The starting design is a 91-residue minibinder modelled against a bacterial acetyltransferase. All structures and binding effects described here are computed, not measured in a laboratory.

Target sequence: MFMKDKRSGNLIRVDELSKLASPHETSVAGHRQAGEEEQDREAFDKSDLTFPSGEALPRCWVDASYQLRQRTG

Starting design: GRKLKAIRVRREKDGATMTAIVPEKNYEILKKYKDYPIVGAVYREGGYVYLVLNINLPDGEVIVIQARVIKEPEELRYSDPFDVEIEEIEQ

Predicted complex (target, then binder):
């Protein structure tokens, strides 16, 4: 699964979706694609990641207090 | 694992439904926890549409399940999270 590091524009091959999608994980392991080479495994802060399109991660993946069932009060 | 199961998922805000498949082990997890709050988000990769389900447990734990969407409503919009109900768990 590929994400993008918004600072560099590099694609990141993410190892585990469960950590990427869990709001309790602030980072995820992956492999940077730099210079047409895949780099060694490292940790990435999710605040630096977007989808390859540039779209932000869903709030339910990054905010443990996020609750859609509480509609606008 | 090796056996895939179909689930039917309803987006609560408008009633739109989709059919997705999961490994049998994940199907059993959904069956066990389907009455807890579940938030879905979809993404597209490699020509496929995926549904990621976050099951919110009372102690604050979140279980993450990935499903592959095989029947989507005509007007499914991607990217925004939505509350879901697992409507039908079969086969």
């Amino acid at each position: 699964m590929f994400m993008k590091d918004k600072r560099s524009g590099n694609l990141i091959r993410v190892d585990e979706l469960s950590k990427l999608a869990s709001p309790h994980e602030t980072s995820v392991a992956g492999h940077r694609q730099a210079g047409e080479e895949e780099q060694d495994r490292e940790a990435f802060d999710k605040s630096d990641l977007t989808f390859p399109s540039g779209e932000a991660l869903p709030r339910c993946w990054v905010d443990a207090s996020y609750q859609l069932r509480q509609r606008t009060g | 694992g090796r056996k895939l199961k179909a689930i039917r998922v309803r987006r609560e805000k408008d009633g739109a439904t989709m059919t997705a498949i999961v490994p049998e082990k994940n199907y059993e997890i959904l069956k066990k926890y389907k009455d807890y709050p579940i938030v879905g988000a979809v993404y597209r990769e490699g020509g496929y549409v995926y549904l990621v389900l976050n099951i919110n447990l009372p102690d604050g734990e979140v279980i993450v399940i990935q499903a592959r969407v095989i029947k989507e409503p005509e007007e499914l919009r991607y990217s925004d999270p939505f509350d879901v109900e697992i409507e039908e768990i079969e086969q």

The binder meets the target with three strands and a loop. On strand 3, Val39 and Ala41 rest against target Cys60 and Pro58, while Tyr43 and Glu45 reach the target's N-terminus. On strands 4 and 5, binder Val52, Val64 and Gln66 cover a target helix bearing Leu17, Ser18 and Ala21, and binder Asn54 and Gly60 supply hydrogen bonds. The binder's loop sets Pro81 against target Pro58, Cys60 and Tyr66.

Each variant is compared with the template, the best design so far, beginning with this one.

## Variant 1: V39A

V39A trims a binder valine that touches target Cys60. The predicted consequence for complex formation is no real difference, and the template stays. Alanine still reaches Cys60 and also meets target Tyr66, while binder Pro37 and Ala41 pick up target Gln70 and Trp61. Closer settling may make up for the lost methyl groups.

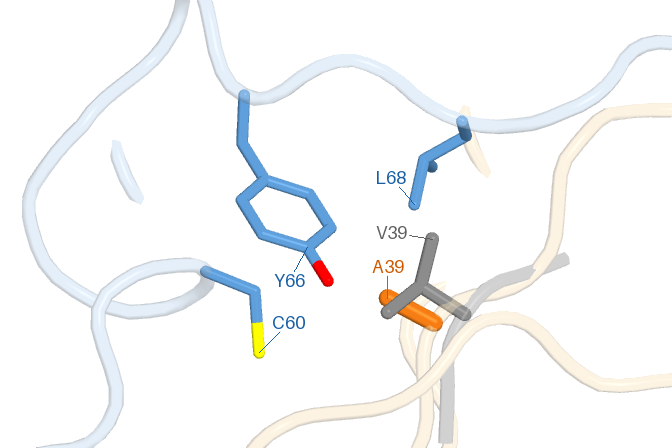
V39A near target Cys60, Tyr66 and Leu68, with the old side chain gray, the new one orange and target residues blue. Each close-up shows one of several predicted models, with close polar atoms joined by dashes; a bond that most other predictions lack is treated as absent in the text.

## Variant 2: Y78I

Binder Tyr78 sits in the loop without a steady target contact. If Y78I were made, binding would probably improve, so this variant becomes the template. Isoleucine lies against target Glu55, and neighbouring binder Ser79 gains a hydrogen bond to the backbone of target Ala56. The more compact side chain may help the loop settle onto the target.

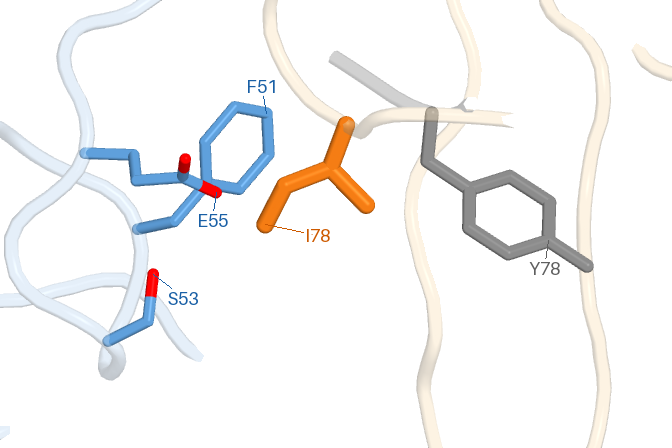
Y78I beside target Phe51, Ser53 and Glu55.

## Variant 3: V64K

Binder Val64, on strand 5, rests on target Ser18 and Ala21. Introduced into this binder, V64K is a major predicted setback. No reliable bound arrangement emerges, so there are no new contacts to read. A long, charged lysine is probably hard to accommodate so close to the helix.

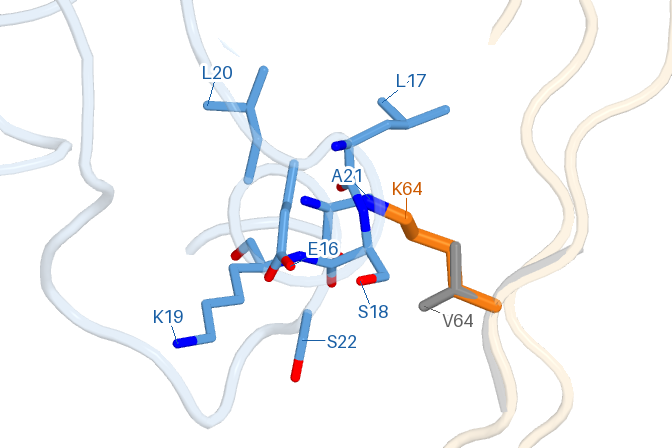
V64K, overlaid on the earlier design's pose, beside target Leu17, Ser18, Ala21 and Ser22.

## Variant 4: V39A and S79A

This variant pairs V39A with S79A. In the template, Val39 touches target Cys60 and Tyr66, while Ser79 touches target Phe51 and hydrogen bonds to the Ala56 backbone. The computed result is a gain in binding, and both replacements are carried forward.

Ala39 keeps Cys60, and Ala79 gives up the hydrogen bond but nestles against Phe51 and target Glu55. A methyl group may suit this spot better than a hydroxyl. V39A was neutral earlier, which points toward S79A, but neither is tested alone on this template.

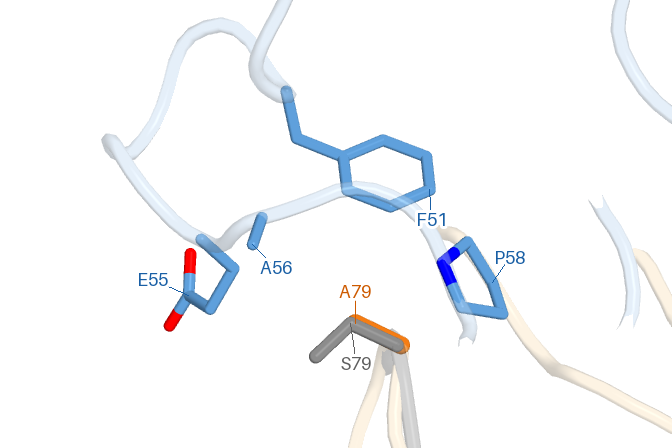
S79A among target Phe51, Glu55, Ala56 and Pro58.

## Variant 5: A79W

A79W puts the largest side chain where the binder's new alanine meets target Phe51 and Glu55. With this replacement, binding would probably be severely compromised. Tryptophan touches the same residues, so its bulk brings no new partner and may crowd the loop.

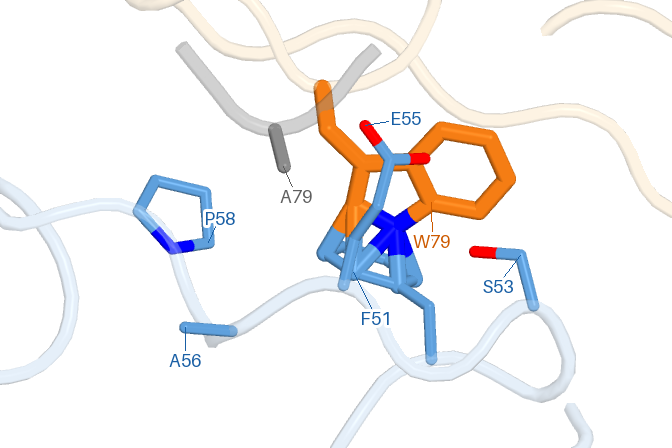
A79W near target Phe51, Ser53, Glu55 and Pro58.

## Variant 6: P81D

Binder Pro81 lies against target Pro58, Cys60 and Tyr66. P81D proves a large setback for predicted binding. Aspartate hydrogen bonds to Tyr66 and reaches target Arg59, but leaves Cys60. The new bond probably cannot repay the cost of placing a charge on a largely nonpolar patch and losing proline's rigidity.

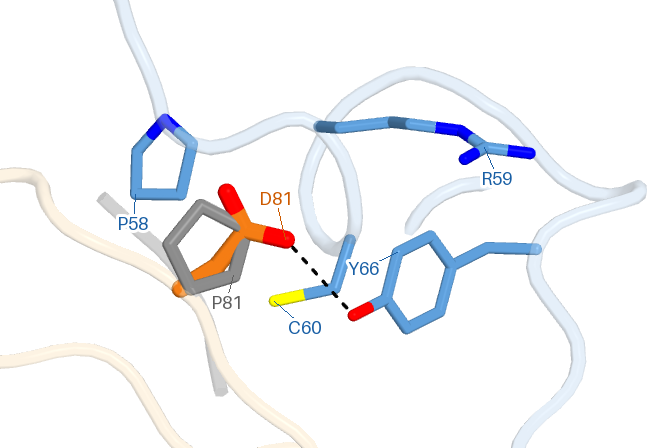
P81D with target Pro58, Arg59, Cys60 and Tyr66.

## Variant 7: Q66Y

Q66Y replaces the strand 5 glutamine that touches target Leu17. The modelled effect on complex formation is a heavy loss. Tyrosine keeps Leu17 and hydrogen bonds to its backbone, yet binder Val52 loses Leu17 and binder Ala79 loses target Glu55. The ring may shift the binder's seating, trading established contacts for a local one.

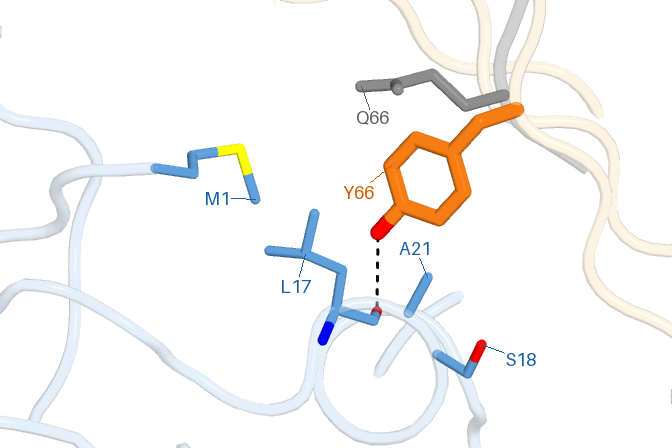
Q66Y near target Met1, Leu17, Ser18 and Ala21.

## Variant 8: V62H

Binder Val62, also on strand 5, rests on target Pro23. If V62H were made, binding would probably be weakened. Histidine keeps Pro23 and adds target His24, but binder Asn54 loses its hydrogen bond to the backbone of target Cys60. The larger, more polar ring may disturb the fit of the neighbouring strand.

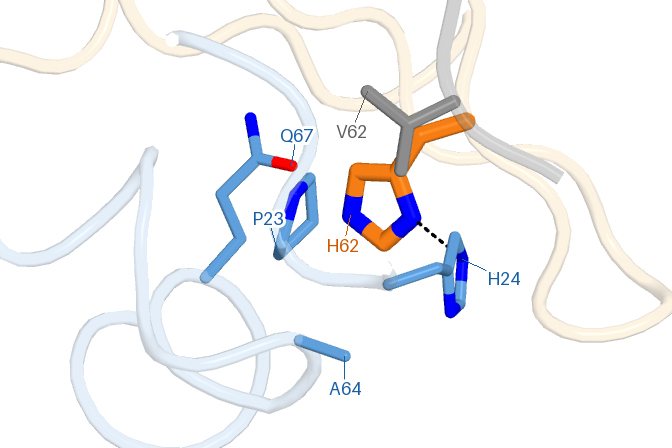
V62H beside target Pro23 and His24.

## Variant 9: E88L

Binder Glu88, on strand 6, has no lasting contact with the target. Introduced here, E88L is a predicted improvement for binding and joins the template. Leucine makes no steady contact either, so the interface does not explain the gain. An effect on the binder's own fold is possible, since leucine generally suits strands better than glutamate does.

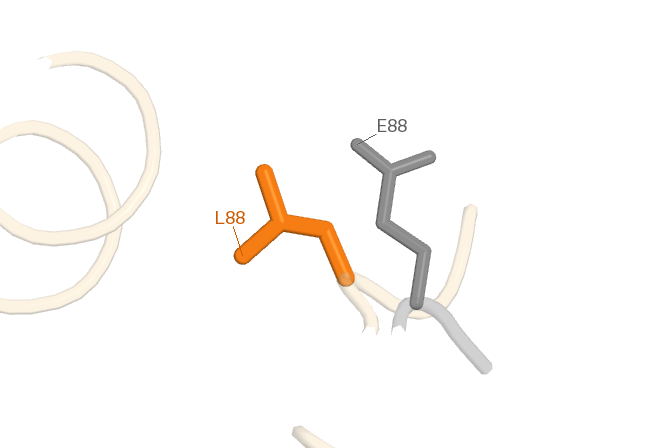
E88L, with no target residue close enough to be drawn.

## Variant 10: P81L

P81L offers another nonpolar side chain at the binder proline that touches target Pro58, Cys60 and Tyr66. The predicted consequence is a loss of binding. Leucine keeps these partners and adds target Arg59, although binder Ala39 loses Tyr66. Nonpolar character alone seems insufficient, and proline's compact ring and constrained backbone may be what matters.

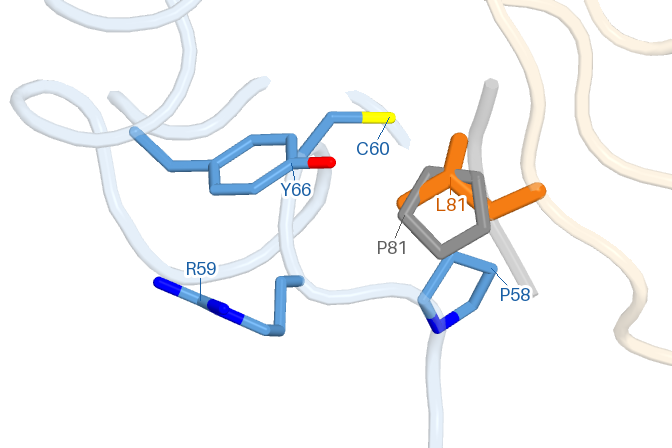
P81L against target Pro58, Arg59, Cys60 and Tyr66.

## Variant 11: Q66I

Q66I places a branched hydrocarbon where binder Gln66 meets target Leu17. Were it made, binding would probably suffer greatly. Isoleucine still touches Leu17, but, as with tyrosine, binder Val52 loses that residue and binder Val64 picks up target Ser22. The repeated shift suggests that slender, flexible glutamine permits a seating that stiffer side chains upset.

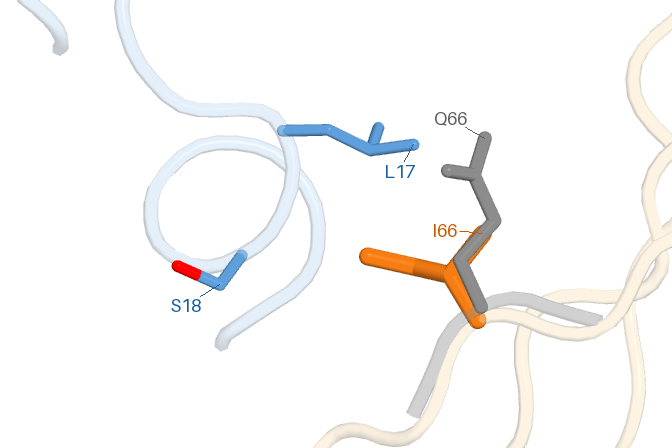
Q66I beside target Leu17 and Ser18.

## Variant 12: A41I

Binder Ala41, on strand 3, touches target Pro58. In this binder, A41I is predicted to be roughly neutral, and the template keeps alanine. Isoleucine extends to target Cys60 and Trp61, while binder Ala39 loses target Cys60 and Tyr66. There appears to be room for it, but what one position gains its neighbour gives up.

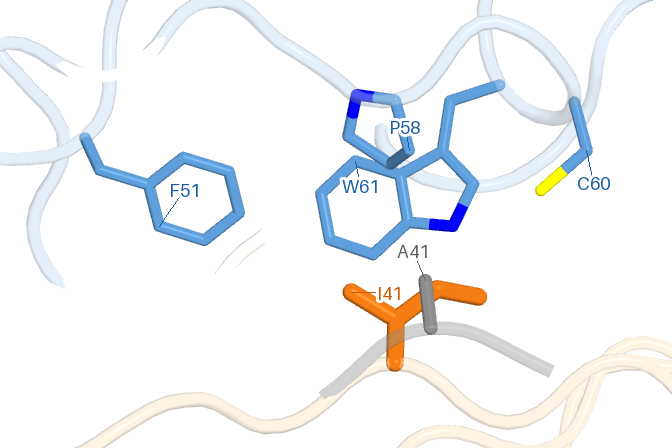
A41I among target Phe51, Pro58, Cys60 and Trp61.

## Variant 13: A41R and P81L

A41R and P81L together alter binder residues that both rest on target Pro58, with Pro81 also touching target Cys60 and Tyr66. The computed outcome is a severe loss, and the model finds no dependable way to place the binder. P81L alone cost less on this same template, so arginine probably adds damage by bringing length and charge into a nonpolar site.

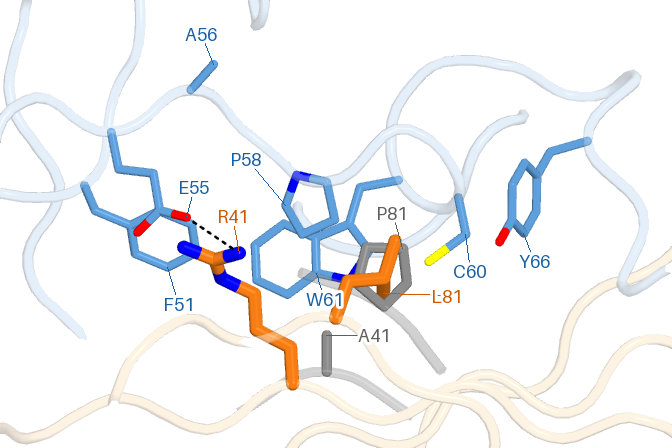
A41R and P81L near target Phe51, Pro58, Cys60, Trp61 and Tyr66.

## Variant 14: V64L and D83H

V64L enlarges the binder valine on target Ser18 and Ala21, and D83H replaces a strand 6 aspartate that only grazes target Tyr66 and Gln67. If both were made, binding would probably be compromised. Leu64 additionally reaches target Ser22, while His83 settles against Tyr66 and hydrogen bonds to Gln67. Crowding at the helix would agree with V64K, but either replacement could be responsible.

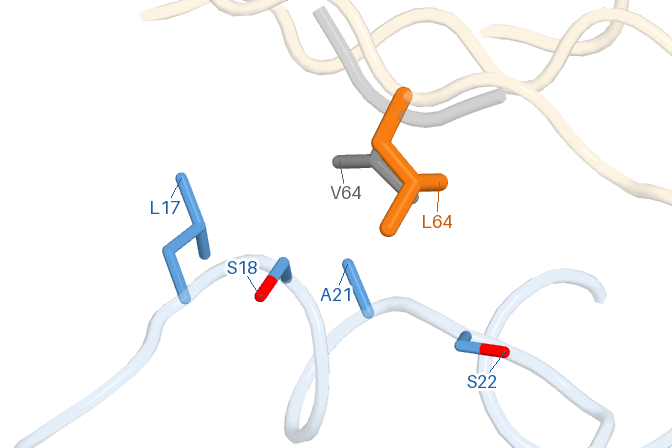
V64L against target Leu17, Ser18, Ala21 and Ser22.

## Variant 15: A79L

A79L tries a medium-sized nonpolar residue where binder Ala79 meets target Phe51 and Glu55. The replacement is a setback for predicted binding. Leucine adds target Pro58, but binder Glu45, Val52 and Ile78 lose their packing on target Met1, Leu17 and Glu55, respectively. Such scattered losses suggest that the extra volume props the binder away.

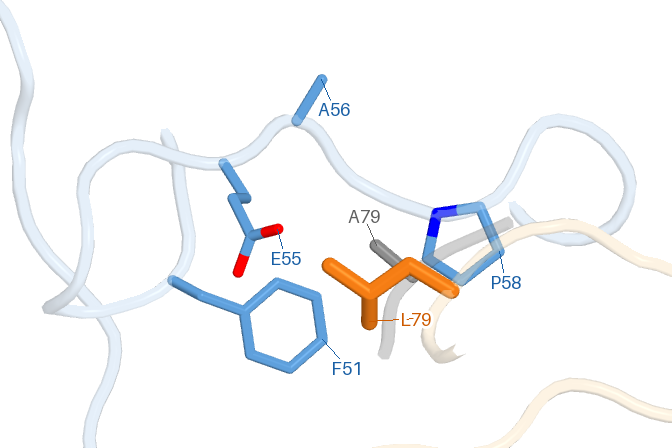
A79L among target Phe51, Glu55, Ala56 and Pro58.

## Variant 16: A79R

A79R brings a positive charge to the same binder alanine, next to target Phe51 and the acidic Glu55. The predicted effect on complex formation is a steep loss. Arginine touches Glu55 without forming a salt bridge and gives up Phe51. A nearby opposite charge seems of little use when the side chain is too large for the site.

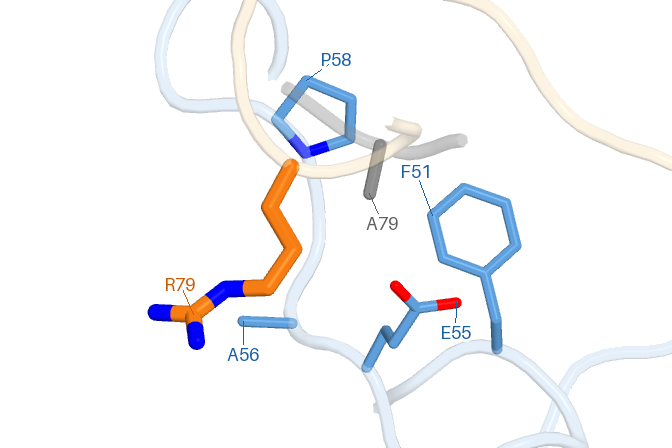
A79R near target Phe51, Glu55, Ala56 and Pro58.

## Variant 17: P81Y

P81Y sets an aromatic ring where binder Pro81 meets target Pro58, Cys60 and Tyr66. With tyrosine here, binding would probably decline. It reaches target Arg59 but loses target Tyr66. Charged, aliphatic and aromatic replacements have now all fallen short, which supports a role for proline's particular shape.

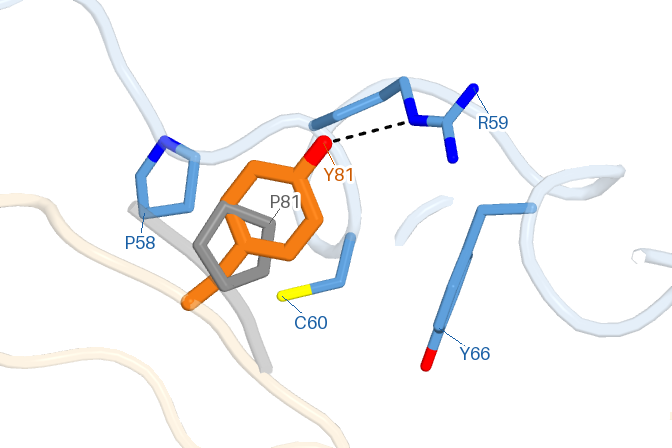
P81Y with target Pro58, Arg59, Cys60 and Tyr66.

## Variant 18: A79M

A79M substitutes a flexible, unbranched chain for the binder alanine touching target Phe51 and Glu55. Introduced into the template, it is a large predicted setback. Like leucine, methionine adds target Pro58 while binder Glu45 loses target Met1. Flexibility apparently cannot make up for excess size.

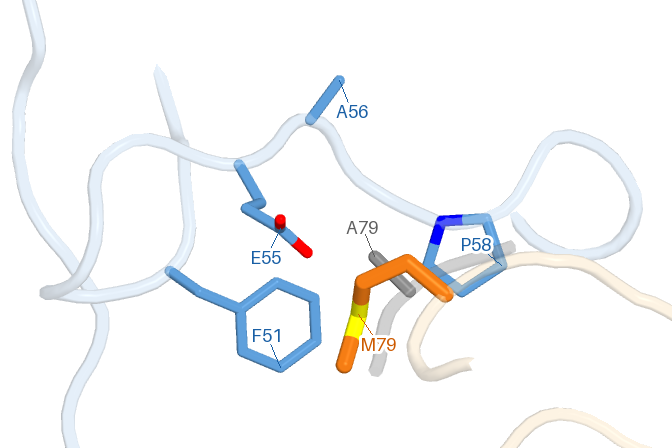
A79M beside target Phe51, Glu55, Ala56 and Pro58.

## Variant 19: E45N and D83S

E45N and D83S each remove a negative charge from the binder. Glu45 lies against target Met1 and hydrogen bonds to the backbone of target Phe2, whereas Asp83 only brushes target Tyr66 and Gln67. Together they bring a sharp loss in modelled binding. Ser83 hydrogen bonds to Gln67, but the shorter Asn45 holds no steady contact. Losing the hold on the N-terminus is a plausible cause, though the replacements are not tested separately.

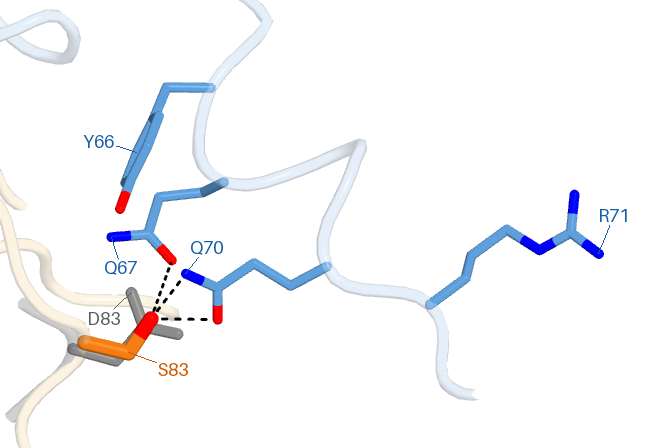
D83S near target Tyr66, Gln67, Gln70 and Arg71.

## The resulting design

The best design is the template from variant 9, carrying V39A, Y78I, S79A and E88L.

Final sequence: GRKLKAIRVRREKDGATMTAIVPEKNYEILKKYKDYPIAGAVYREGGYVYLVLNINLPDGEVIVIQARVIKEPEELRIADPFDVEIELIEQ

It is predicted to bind much better than the starting design, and its interface is modelled with confidence. The original contacts persist, joined by those of binder Ile78 and Ala79. Binder Ala39 and Asn56 also touch target Gln67, and binder Glu12 forms a salt bridge with target Arg71.

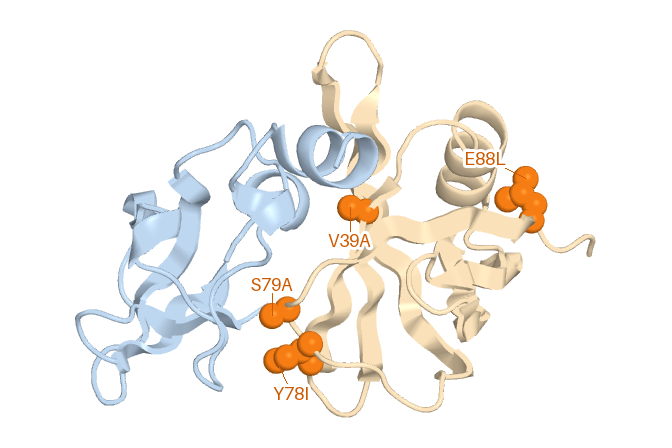
The final complex, with the target pale blue, the binder pale orange and side chains that differ from the start as orange spheres.

## What this target wants from a binder

The predictions favor compact side chains over the target surface formed by Phe51, Glu55, Pro58, Cys60 and Tyr66. On the binder, that means isoleucine at 78, a residue as small as alanine at 79 and proline at 81. Alanine or valine serves at 39, and alanine or isoleucine at 41. Leucine is favored at 88, for reasons the contacts do not reveal.

Along target Leu17 to Pro23, the predictions favor keeping binder Val62, Val64 and Gln66, with Val52 resting on Leu17. Binder Asn54 and Gly60 provide hydrogen bonds, and Tyr43 and Glu45 hold the N-terminus, although none of these is varied alone.

They disfavor bulk at binder positions 62 and 79, long charged side chains at 41 and 64, stiff or branched ones at 66, and giving up Pro81. An added contact or hydrogen bond often accompanies weaker predicted binding here, so a replacement is best judged by what happens across the whole interface.